One glutamate marks the heart of this site: a negative charge on a helix, with a phenylalanine, a tyrosine and an isoleucine close by. A binder here has to satisfy charge and greasy surface side by side. The glutamate belongs to the DUF4296 domain-containing protein from Cyclobacteriaceae, and the binder is a nanobody. Structures and outcomes alike are computed: each effect on binding is a model's estimate, not a laboratory measurement.

Target sequence: MKYLSIAIACLFGTFSCAKNNEAEGILSEDTMVNILVDIHLTEGFVQSLSIPYDSTKVLYPILEKRIFEKHGVPDSVYIKSLEFYLRDAAKMEYLYERTIDSLSVKEKEAQQNQQP

Starting nanobody: QVQLVESGGGLVQAGGSLRLSCAASGNIFFLSIMGWYRQTPGSQRELVATIATTRKTNAGNTNYVDSVKGRFTISGDNAKNTVYLQMSSLKPEDTAVYYCNLGLRLLRSRPDLDYWGQGTQVTVSS

Predicted starting complex, target first:
Amino acid sequence: MKYLSIAIACLFGTFSCAKNNEAEGILSEDTMVNILVDIHLTEGFVQSLSIPYDSTKVLYPILEKRIFEKHGVPDSVYIKSLEFYLRDAAKMEYLYERTIDSLSVKEKEAQQNQQP
Amino acid sequence: QVQLVESGGGLVQAGGSLRLSCAASGNIFFLSIMGWYRQTPGSQRELVATIATTRKTNAGNTNYVDSVKGRFTISGDNAKNTVYLQMSSLKPEDTAVYYCNLGLRLLRSRPDLDYWGQGTQVTVSS
Repeated sequence: MKYLSIAIACLFGTFSCAKNNEAEGILSEDTMVNILVDIHLTEGFVQSLSIPYDSTKVLYPILEKRIFEKHGVPDSVYIKSLEFYLRDAAKMEYLYERTIDSLSVKEKEAQQNQQP
Repeated sequence: QVQLVESGGGLVQAGGSLRLSCAASGNIFFLSIMGWYRQTPGSQRELVATIATTRKTNAGNTNYVDSVKGRFTISGDNAKNTVYLQMSSLKPEDTAVYYCNLGLRLLRSRPDLDYWGQGTQVTVSS
């Protein structure tokens, strides 16, 4: 029975939303935002180097690997999670608004520390 | 699915102006950074300008390649999911196919995760 299979998955669902949905291969919303922030900070850093676009193609894979290592997440899990959240436009928009808000705070802090 | 529709390209004399538009259709918009890239035959796409379409303070989140600063202006209408590139003081070197991008630039080593328009030709004659 299909309903019994669903009920068994729910009953044996020992995973917690607080422990990331890694058993299902989907990152939590908080983890997604933290990775998104780091990816955009990395893009800002690379742009500040004023190097040719072709050179950035070598640099980005190196830097993005470090982001995923920092968060303990394989890139394949991040990509799978991104595709999952993209199915819900309102959810993905909310995640990205959180990302932009966090980046705006960091931008203002950097301007305050700018030396004249 | 998101589709990007570019318009406004064409032929213009040096010193002239064009305004490009990119309208995002579908139920997903927002996600980040919209922008324009351009490409000439035999070269890779290069960034022209970007704007964060979801920020409340849009003026502080634009970026331009040096060669267009002071001549091109990117702007957005977030209610219409549309981004504009006002191109002024056009030079023959600006001749290219201009592509709209709606960024899921969440992996720069994976450009297939971004949405791209089909491109619009801009030709600047001397």

Residues are numbered straight along each chain, not by an antibody scheme. The glutamate is target Glu64. In the starting design, binder Leu107 packs against it and against target Phe68, Tyr78 and Ile79. Binder Arg108 pairs with target Glu43, while Ser109 hydrogen-bonds to Glu64. All three binder residues lie in CDR3. Each mutant below is compared with the working design, the best one so far.

Q: Two mutations come together, Phe30→His in CDR1 and Arg105→Tyr in CDR3. How does the mutant fare?

A: It is predicted to bind better and becomes the working design. Phe30 packs on target Ala89 and Glu93, and His30 holds no steady contact. Arg105 starts with none, whereas Tyr105 packs on target Ile79, Leu82 and Glu83, hydrogen-bonds to Glu83, and makes a backbone hydrogen bond to Tyr78. The pose shifts, and binder Arg110 gains a salt bridge with target Asp75. Tyrosine's mix of ring and hydroxyl probably suits this mixed surface, but the pair isn't separated, so neither mutation earns sole credit.

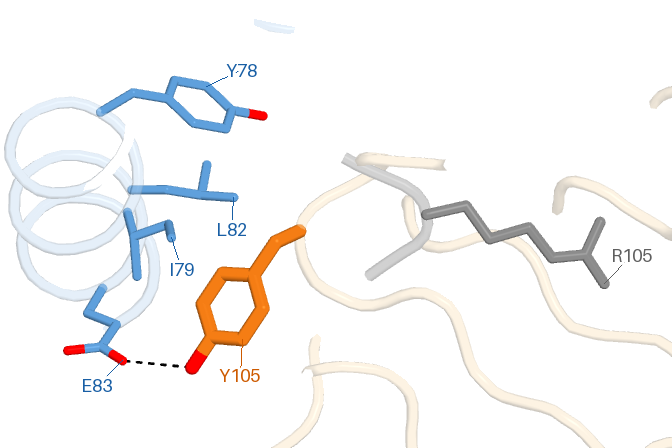
Close-up of Arg105→Tyr with target Tyr78, Ile79, Leu82 and Glu83; the old side chain is gray, the new one orange and the target's residues blue. Each close-up shows one of several predicted models, with close polar atoms joined by dashes; the text goes by what most predictions agree on, which may be fewer bonds.

Q: What does Phe29→Trp, in CDR1, do?

A: The mutant is expected to be a far weaker binder, so the working design stands. Phe29 has no steady target contact to lose, and the model can't place the Trp29 version reliably. The larger ring may disturb the loop, but the contacts can't confirm that.

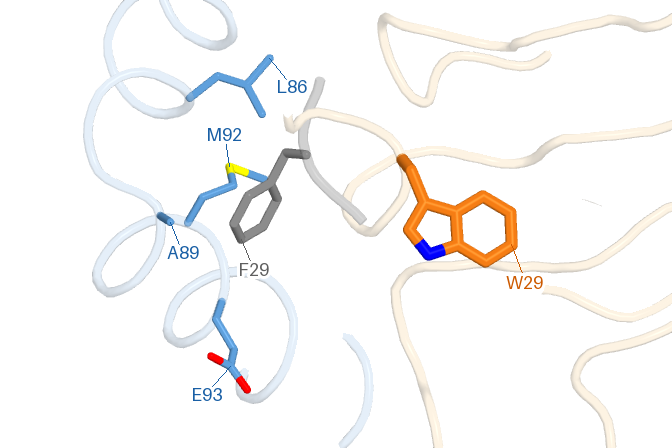
Close-up of Phe29→Trp with target Leu86, Ala89, Met92 and Glu93.

Q: Leu106→Ile and Arg108→Asn are made together in CDR3. What follows?

A: The mutant ranks much lower and is set aside. Leu106 only grazes target Leu36, Ile39, His40 and Glu64. Arg108 does more: a salt bridge with target Glu43, packing on Tyr60 and a backbone hydrogen bond to Glu64. No trustworthy placement emerges for the mutant. Asparagine has no charge to pair with Glu43, a plausible part of the loss, though the two mutations can't be told apart here.

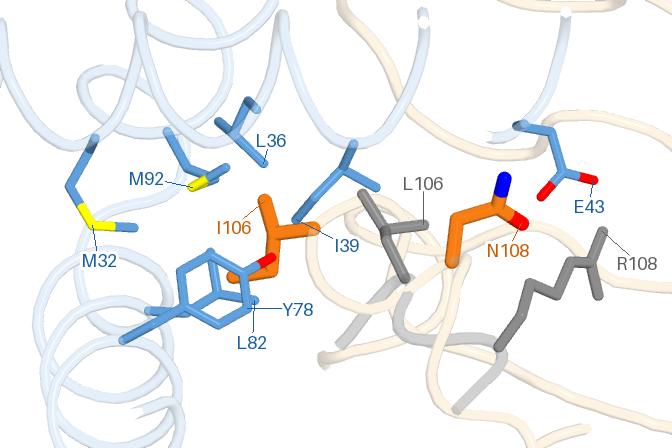
Close-up of Leu106→Ile and Arg108→Asn with target Met32, Leu36, Ile39, Glu43, Tyr78, Leu82 and Met92.

Q: How does the complex respond to Leu107→Trp in CDR3?

A: The mutation is predicted to destabilize the complex severely, and the working design is kept. Leu107 packs on target Glu64, Phe68, Tyr78 and Ile79. With Trp107 the modelled pose is too uncertain to read. The likely reason is size: tryptophan is much bulkier than leucine.

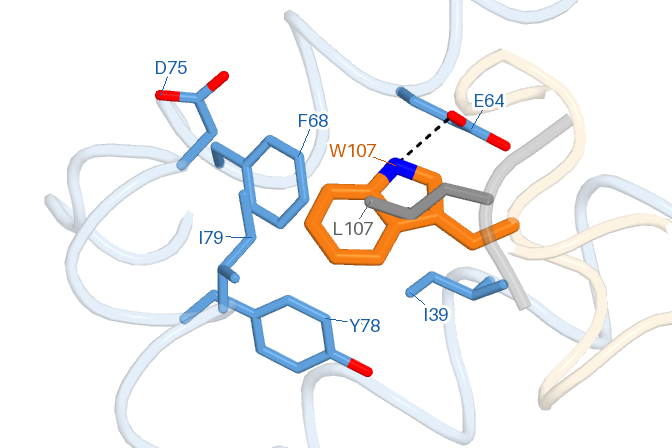
Close-up of Leu107→Trp with target Ile39, Glu64, Phe68, Asp75, Tyr78 and Ile79.

Q: Leu31→Ile, in CDR1, keeps the same atoms but moves the branch. Does that matter?

A: Yes: the mutant is expected to be a stronger binder, and it becomes the working design. Leu31 packs on target Met92 and Tyr96; Ile31 keeps Tyr96 and swaps Met92 for Leu82 and Leu86. The pose shifts, bringing binder Gln44 onto target Pro52, Leu47 onto Gln47, and Arg45 into a backbone-to-backbone hydrogen bond with Tyr53. Binder Leu104 and Leu113 lose their packing on target Leu86 and Ile79. The branched side chain seems to suit this greasy patch, perhaps helped by the shift.

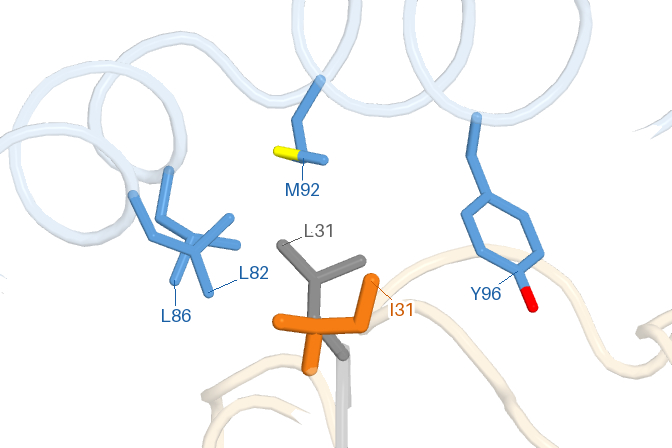
Close-up of Leu31→Ile with target Leu82, Leu86, Met92 and Tyr96.

Q: What happens with Leu106→Tyr in CDR3?

A: This mutant ranks far lower and is not carried forward. Leu106 makes only glancing contacts, while Tyr106 packs firmly on target Leu36 and Ile39. Yet the pose shifts: binder Ile31 leaves target Leu82, and Gln44 leaves Pro52 and Asp54. The bulkier ring probably gains its contacts at its neighbors' expense.

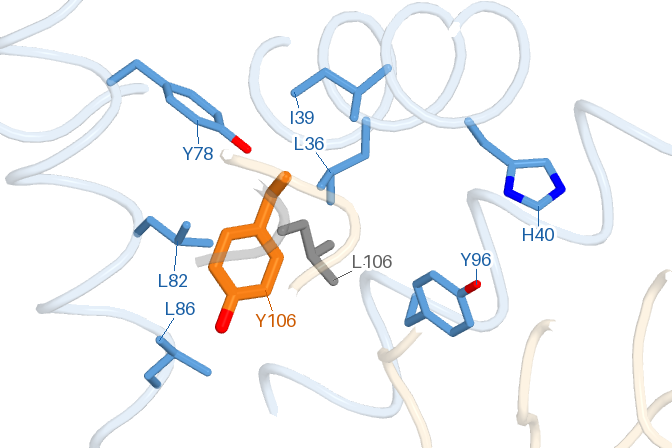
Close-up of Leu106→Tyr with target Leu36, Ile39, His40, Tyr78, Leu82, Leu86 and Tyr96.

Q: Now Leu106→Tyr is paired with Thr50→Asp in CDR2. What is the result?

A: The pair is predicted to bind worse, and the working design remains. Thr50 hydrogen-bonds to target Gln47, and Asp50 has no steady contact. Tyr106 packs on target Leu36, His40, Leu82 and Tyr96, but in the shifted pose binder Ile31, Ile33 and Gln44 lose their packing on Leu82, Glu43 and Pro52. The drop is smaller than for Tyr106 alone, and the contacts don't settle why.

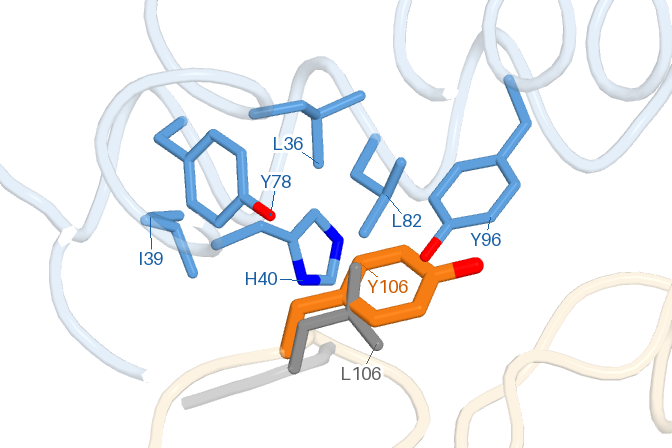
Close-up of Leu106→Tyr, from the mutant that also carries Thr50→Asp, with target Leu36, Ile39, His40, Tyr78, Leu82 and Tyr96.

Q: Asp114→Val removes a charge near the end of CDR3. What changes?

A: Almost nothing: the mutant ranks level with the working design, which is retained. Asp114 hydrogen-bonds to target Tyr53, and Val114 merely brushes it. Elsewhere, binder Arg108 gains packing on target Glu43. The lost hydrogen bond appears to be worth little, or to be offset.

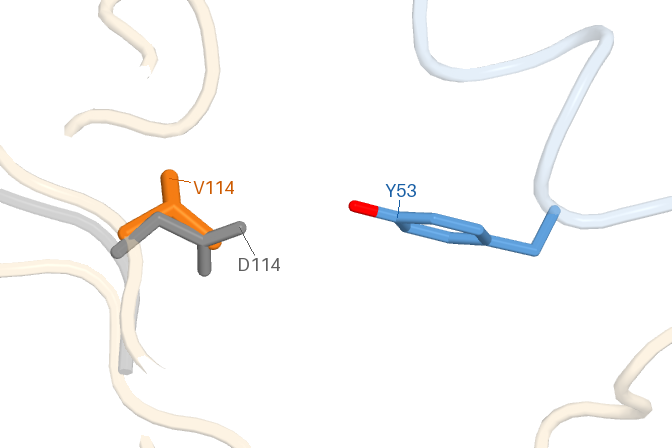
Close-up of Asp114→Val with target Tyr53.

Q: Does trimming a methyl group, Thr54→Ser in CDR2, make a difference?

A: No clear one; the mutant is predicted to bind about equally well, and the working design stays. Both Thr54 and Ser54 pack on target Tyr96, though binder Gln44 loses its packing on Asp54. The two side chains are small and alike, which fits the flat outcome.

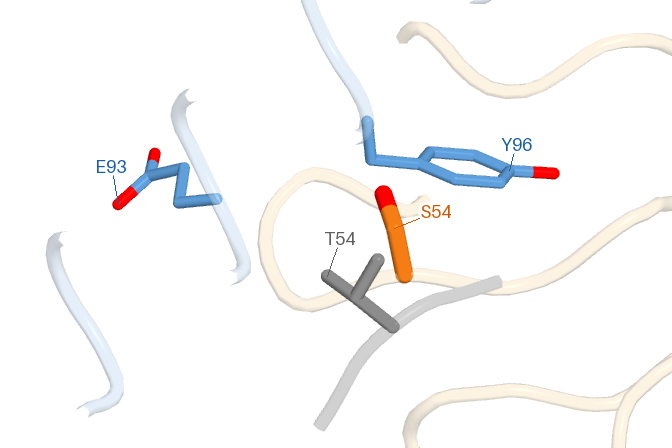
Close-up of Thr54→Ser with target Glu93 and Tyr96.

Q: Leu107→Glu puts a negative charge in CDR3. How does it do?

A: The mutant is expected to be a weaker binder and is dropped. Leu107's packing on target Glu64, Phe68, Tyr78 and Ile79 gives way to contact with Ile39, and the new charge lies near target Glu43 and Glu64. Like charges repel, a likely cost. The pose shifts too, with contacts both gained and lost around CDR1 and CDR3.

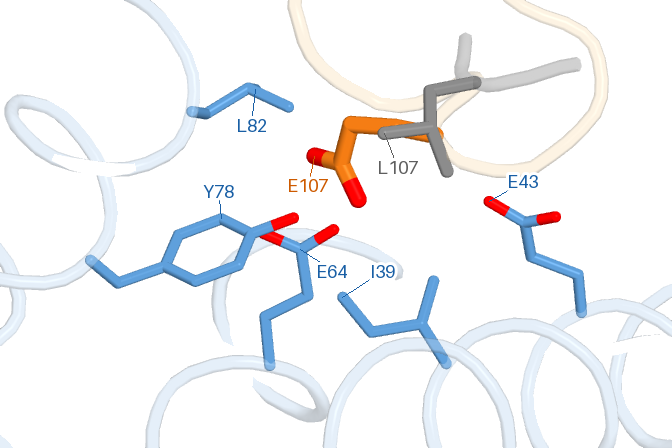
Close-up of Leu107→Glu with target Ile39, Glu43, Glu64, Tyr78 and Leu82.

Q: What does His30→Tyr, in CDR1, bring?

A: The mutation is predicted to destabilize the complex, so His30 stays. His30 packs on target Leu86; Tyr30 keeps that and adds Ala89, while binder Arg55 gains packing on Glu93. Against this, Ile31 leaves target Leu82, and Asp114 and Trp116 lose hydrogen bonds to Tyr53. More contact at one position doesn't guarantee a better whole.

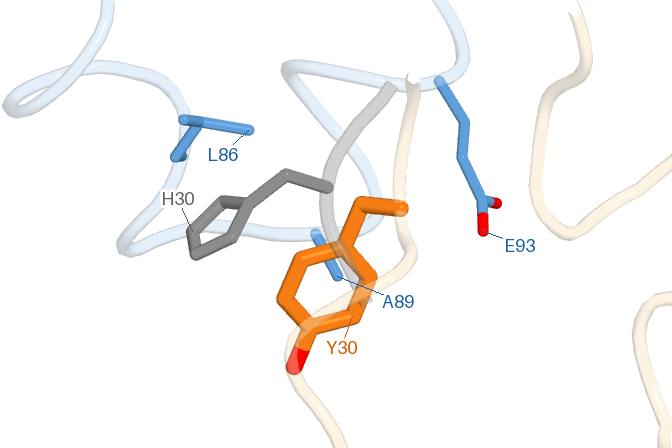
Close-up of His30→Tyr with target Leu86, Ala89 and Glu93.

Q: Ala52→Phe adds a ring in CDR2. What is its effect?

A: The mutant ranks higher and becomes the working design. Ala52 barely reaches target His40 and Tyr96, whereas Phe52 packs on His40 and Glu43. Binder Asn61 also gains packing on His40, while Lys56 loses its packing on Glu93. The larger aromatic surface probably covers ground that alanine leaves open.

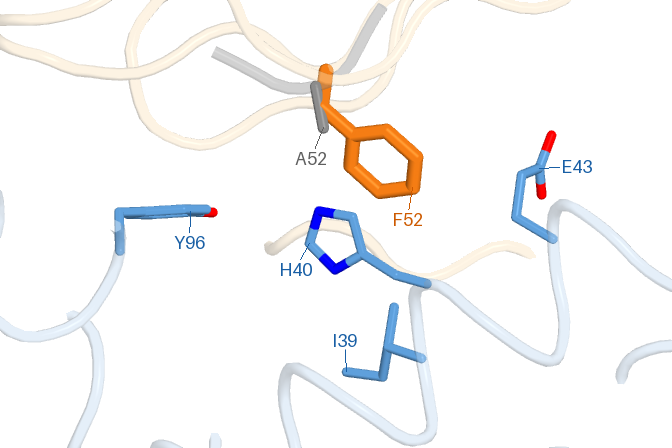
Close-up of Ala52→Phe with target Ile39, His40, Glu43 and Tyr96.

Q: Position 114 is tried again, this time as Asp114→Asn. What is the outcome?

A: This mutant is predicted to bind better and is carried forward as the working design. Asp114's hydrogen bond to target Tyr53 disappears, and Asn114 has no steady contact. Binder Thr50 also loses its hydrogen bond to Gln47, while His30 gains a backbone hydrogen bond to Tyr96. The contacts don't explain the gain. Nor does loss of charge alone, since Val114 removes it too without clear benefit, albeit in an earlier working design.

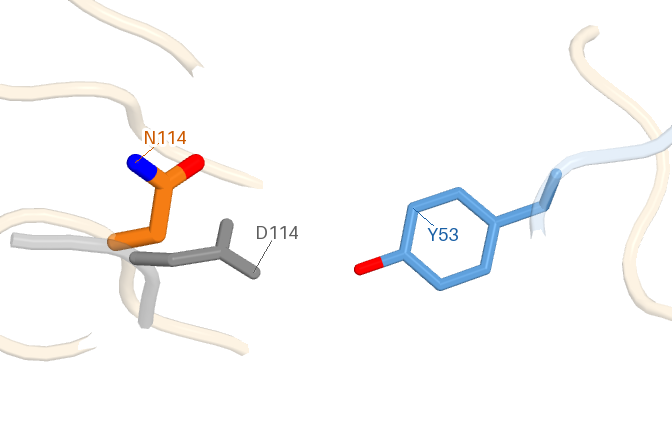
Close-up of Asp114→Asn with target Tyr53.

Q: How well does CDR3 tolerate Ser109→Asn?

A: Badly: the mutant is expected to be a much weaker binder, and Ser109 is kept. Ser109 packs on target Tyr60, Pro61 and Glu64 and hydrogen-bonds to Glu64 through both backbone and side chain. Asn109 keeps all of this except the Tyr60 packing. The pose shifts, however, costing binder Leu107 its contact with Glu64 and His30 its backbone hydrogen bond to Tyr96. Asparagine's extra size may be the cause.

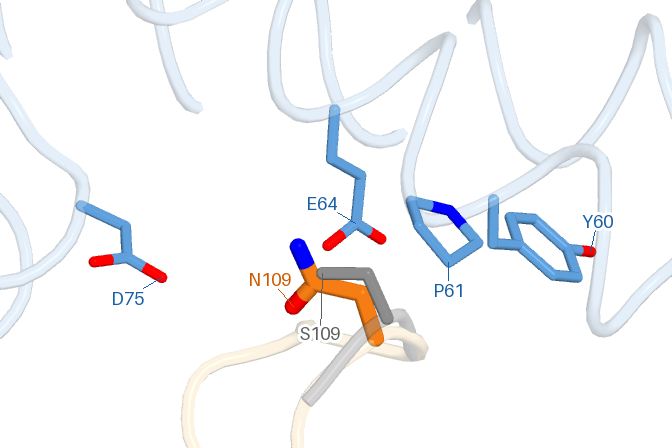
Close-up of Ser109→Asn with target Tyr60, Pro61, Glu64 and Asp75.

Q: Tyr105→Ile and Ser109→Lys are combined in CDR3. What then?

A: The double mutant ranks far lower, leaving the working design in place. The nanobody settles in a different pose. Ile105 packs on target Glu93 and Tyr96 instead of Tyr105's set of Ile79, Leu82 and Glu83, and both Tyr105 hydrogen bonds go. Lys109 makes no steady contact. Isoleucine can't replace the hydroxyl's hydrogen bonding, but the blame can't be divided between the two mutations.

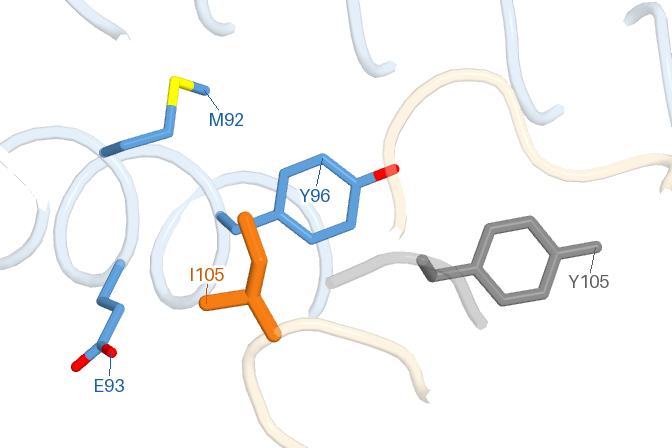
Close-up of Tyr105→Ile with target Met92, Glu93 and Tyr96.

Q: With acidic residues nearby, how does Leu107→Lys perform?

A: It is predicted to bind far worse, and Leu107 remains. The pose is a different one, in which Lys107 just touches target Glu93 and all of leucine's packing is gone. A positive charge near Glu64 evidently doesn't make up for lost greasy contact with Phe68 and Ile79.

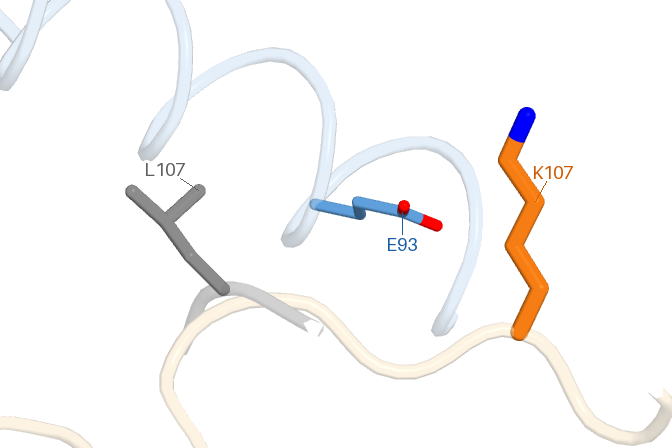
Close-up of Leu107→Lys with target Glu93.

Q: Phe52→Gln trades a ring for a polar side chain in CDR2. Which way does it go?

A: The mutant ranks lower, and Phe52 stays. Gln52 forms hydrogen bonds to target His40 and Tyr96 and still packs on His40, but it gives up the packing on Glu43. Binder Ile31 gains packing on Met92. Here the ring's broad surface seems worth more than the new hydrogen bonds.

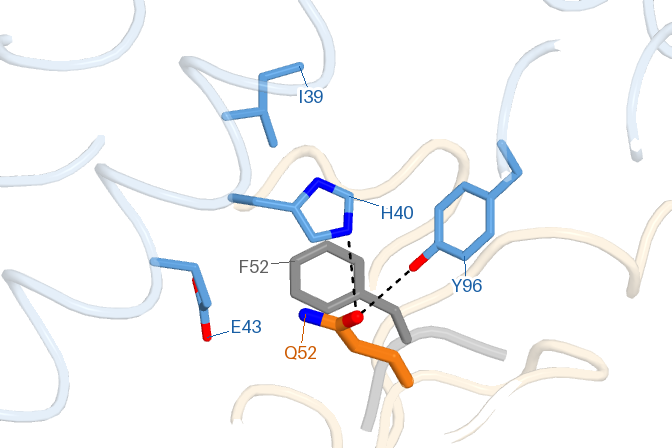
Close-up of Phe52→Gln with target Ile39, His40, Glu43 and Tyr96.

Q: Arg108→Lys preserves the positive charge in CDR3. Is charge enough?

A: Apparently not: the mutation is predicted to destabilize the complex strongly, and Arg108 is retained. Lys108 keeps the salt bridge with target Glu43, the packing on Tyr60 and the backbone hydrogen bond to Glu64. Binder Lys56 even gains a salt bridge with Glu93, while His30 loses its backbone hydrogen bond to Tyr96. These small changes don't account for so large a drop.

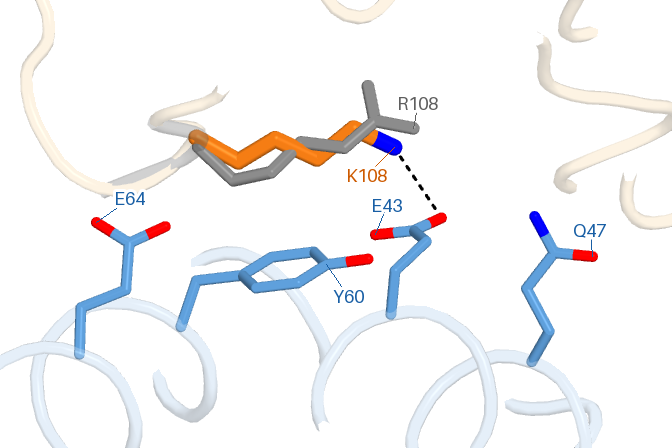
Close-up of Arg108→Lys with target Glu43, Gln47, Tyr60 and Glu64.

The best design is therefore the working design that carries His30, Ile31, Phe52, Tyr105 and Asn114. It is predicted to bind far better than the starting nanobody.

Final nanobody: QVQLVESGGGLVQAGGSLRLSCAASGNIFHISIMGWYRQTPGSQRELVATIFTTRKTNAGNTNYVDSVKGRFTISGDNAKNTVYLQMSSLKPEDTAVYYCNLGLYLLRSRPDLNYWGQGTQVTVSS

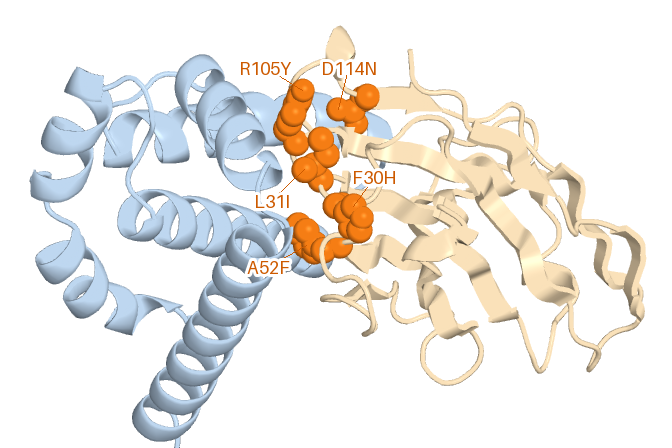
The whole final complex, with the target pale blue, the binder pale orange, and the side chains that differ from the start shown as orange spheres.

Q: What does this target want from a binder?

A: The predictions favor a CDR3 that meets both the greasy and the acidic parts of the site. Position 107 needs leucine's compact, nonpolar side chain against target Phe68, Tyr78 and Ile79; tryptophan, glutamate and lysine all do worse. Position 108 favors arginine facing Glu43, and even lysine falls well short. Position 109 favors small serine beside Pro61 and Glu64. Tyrosine at 105 looks good near Leu82 and Glu83, though it is only ever tested alongside another mutation.

Around this core, isoleucine at 31 suits the patch of Leu82 and Leu86, and phenylalanine at 52 covers His40 and Glu43 better than alanine or glutamine. At 30, histidine is preferred to tyrosine, while its advantage over phenylalanine remains unproven. Asparagine at 114 helps for reasons the contacts don't reveal, and position 54 accepts threonine or serine equally.

What to avoid is bulk at 29, 106 or 107, and charge at 107. A new contact is worth having only if the rest of the interface keeps its place.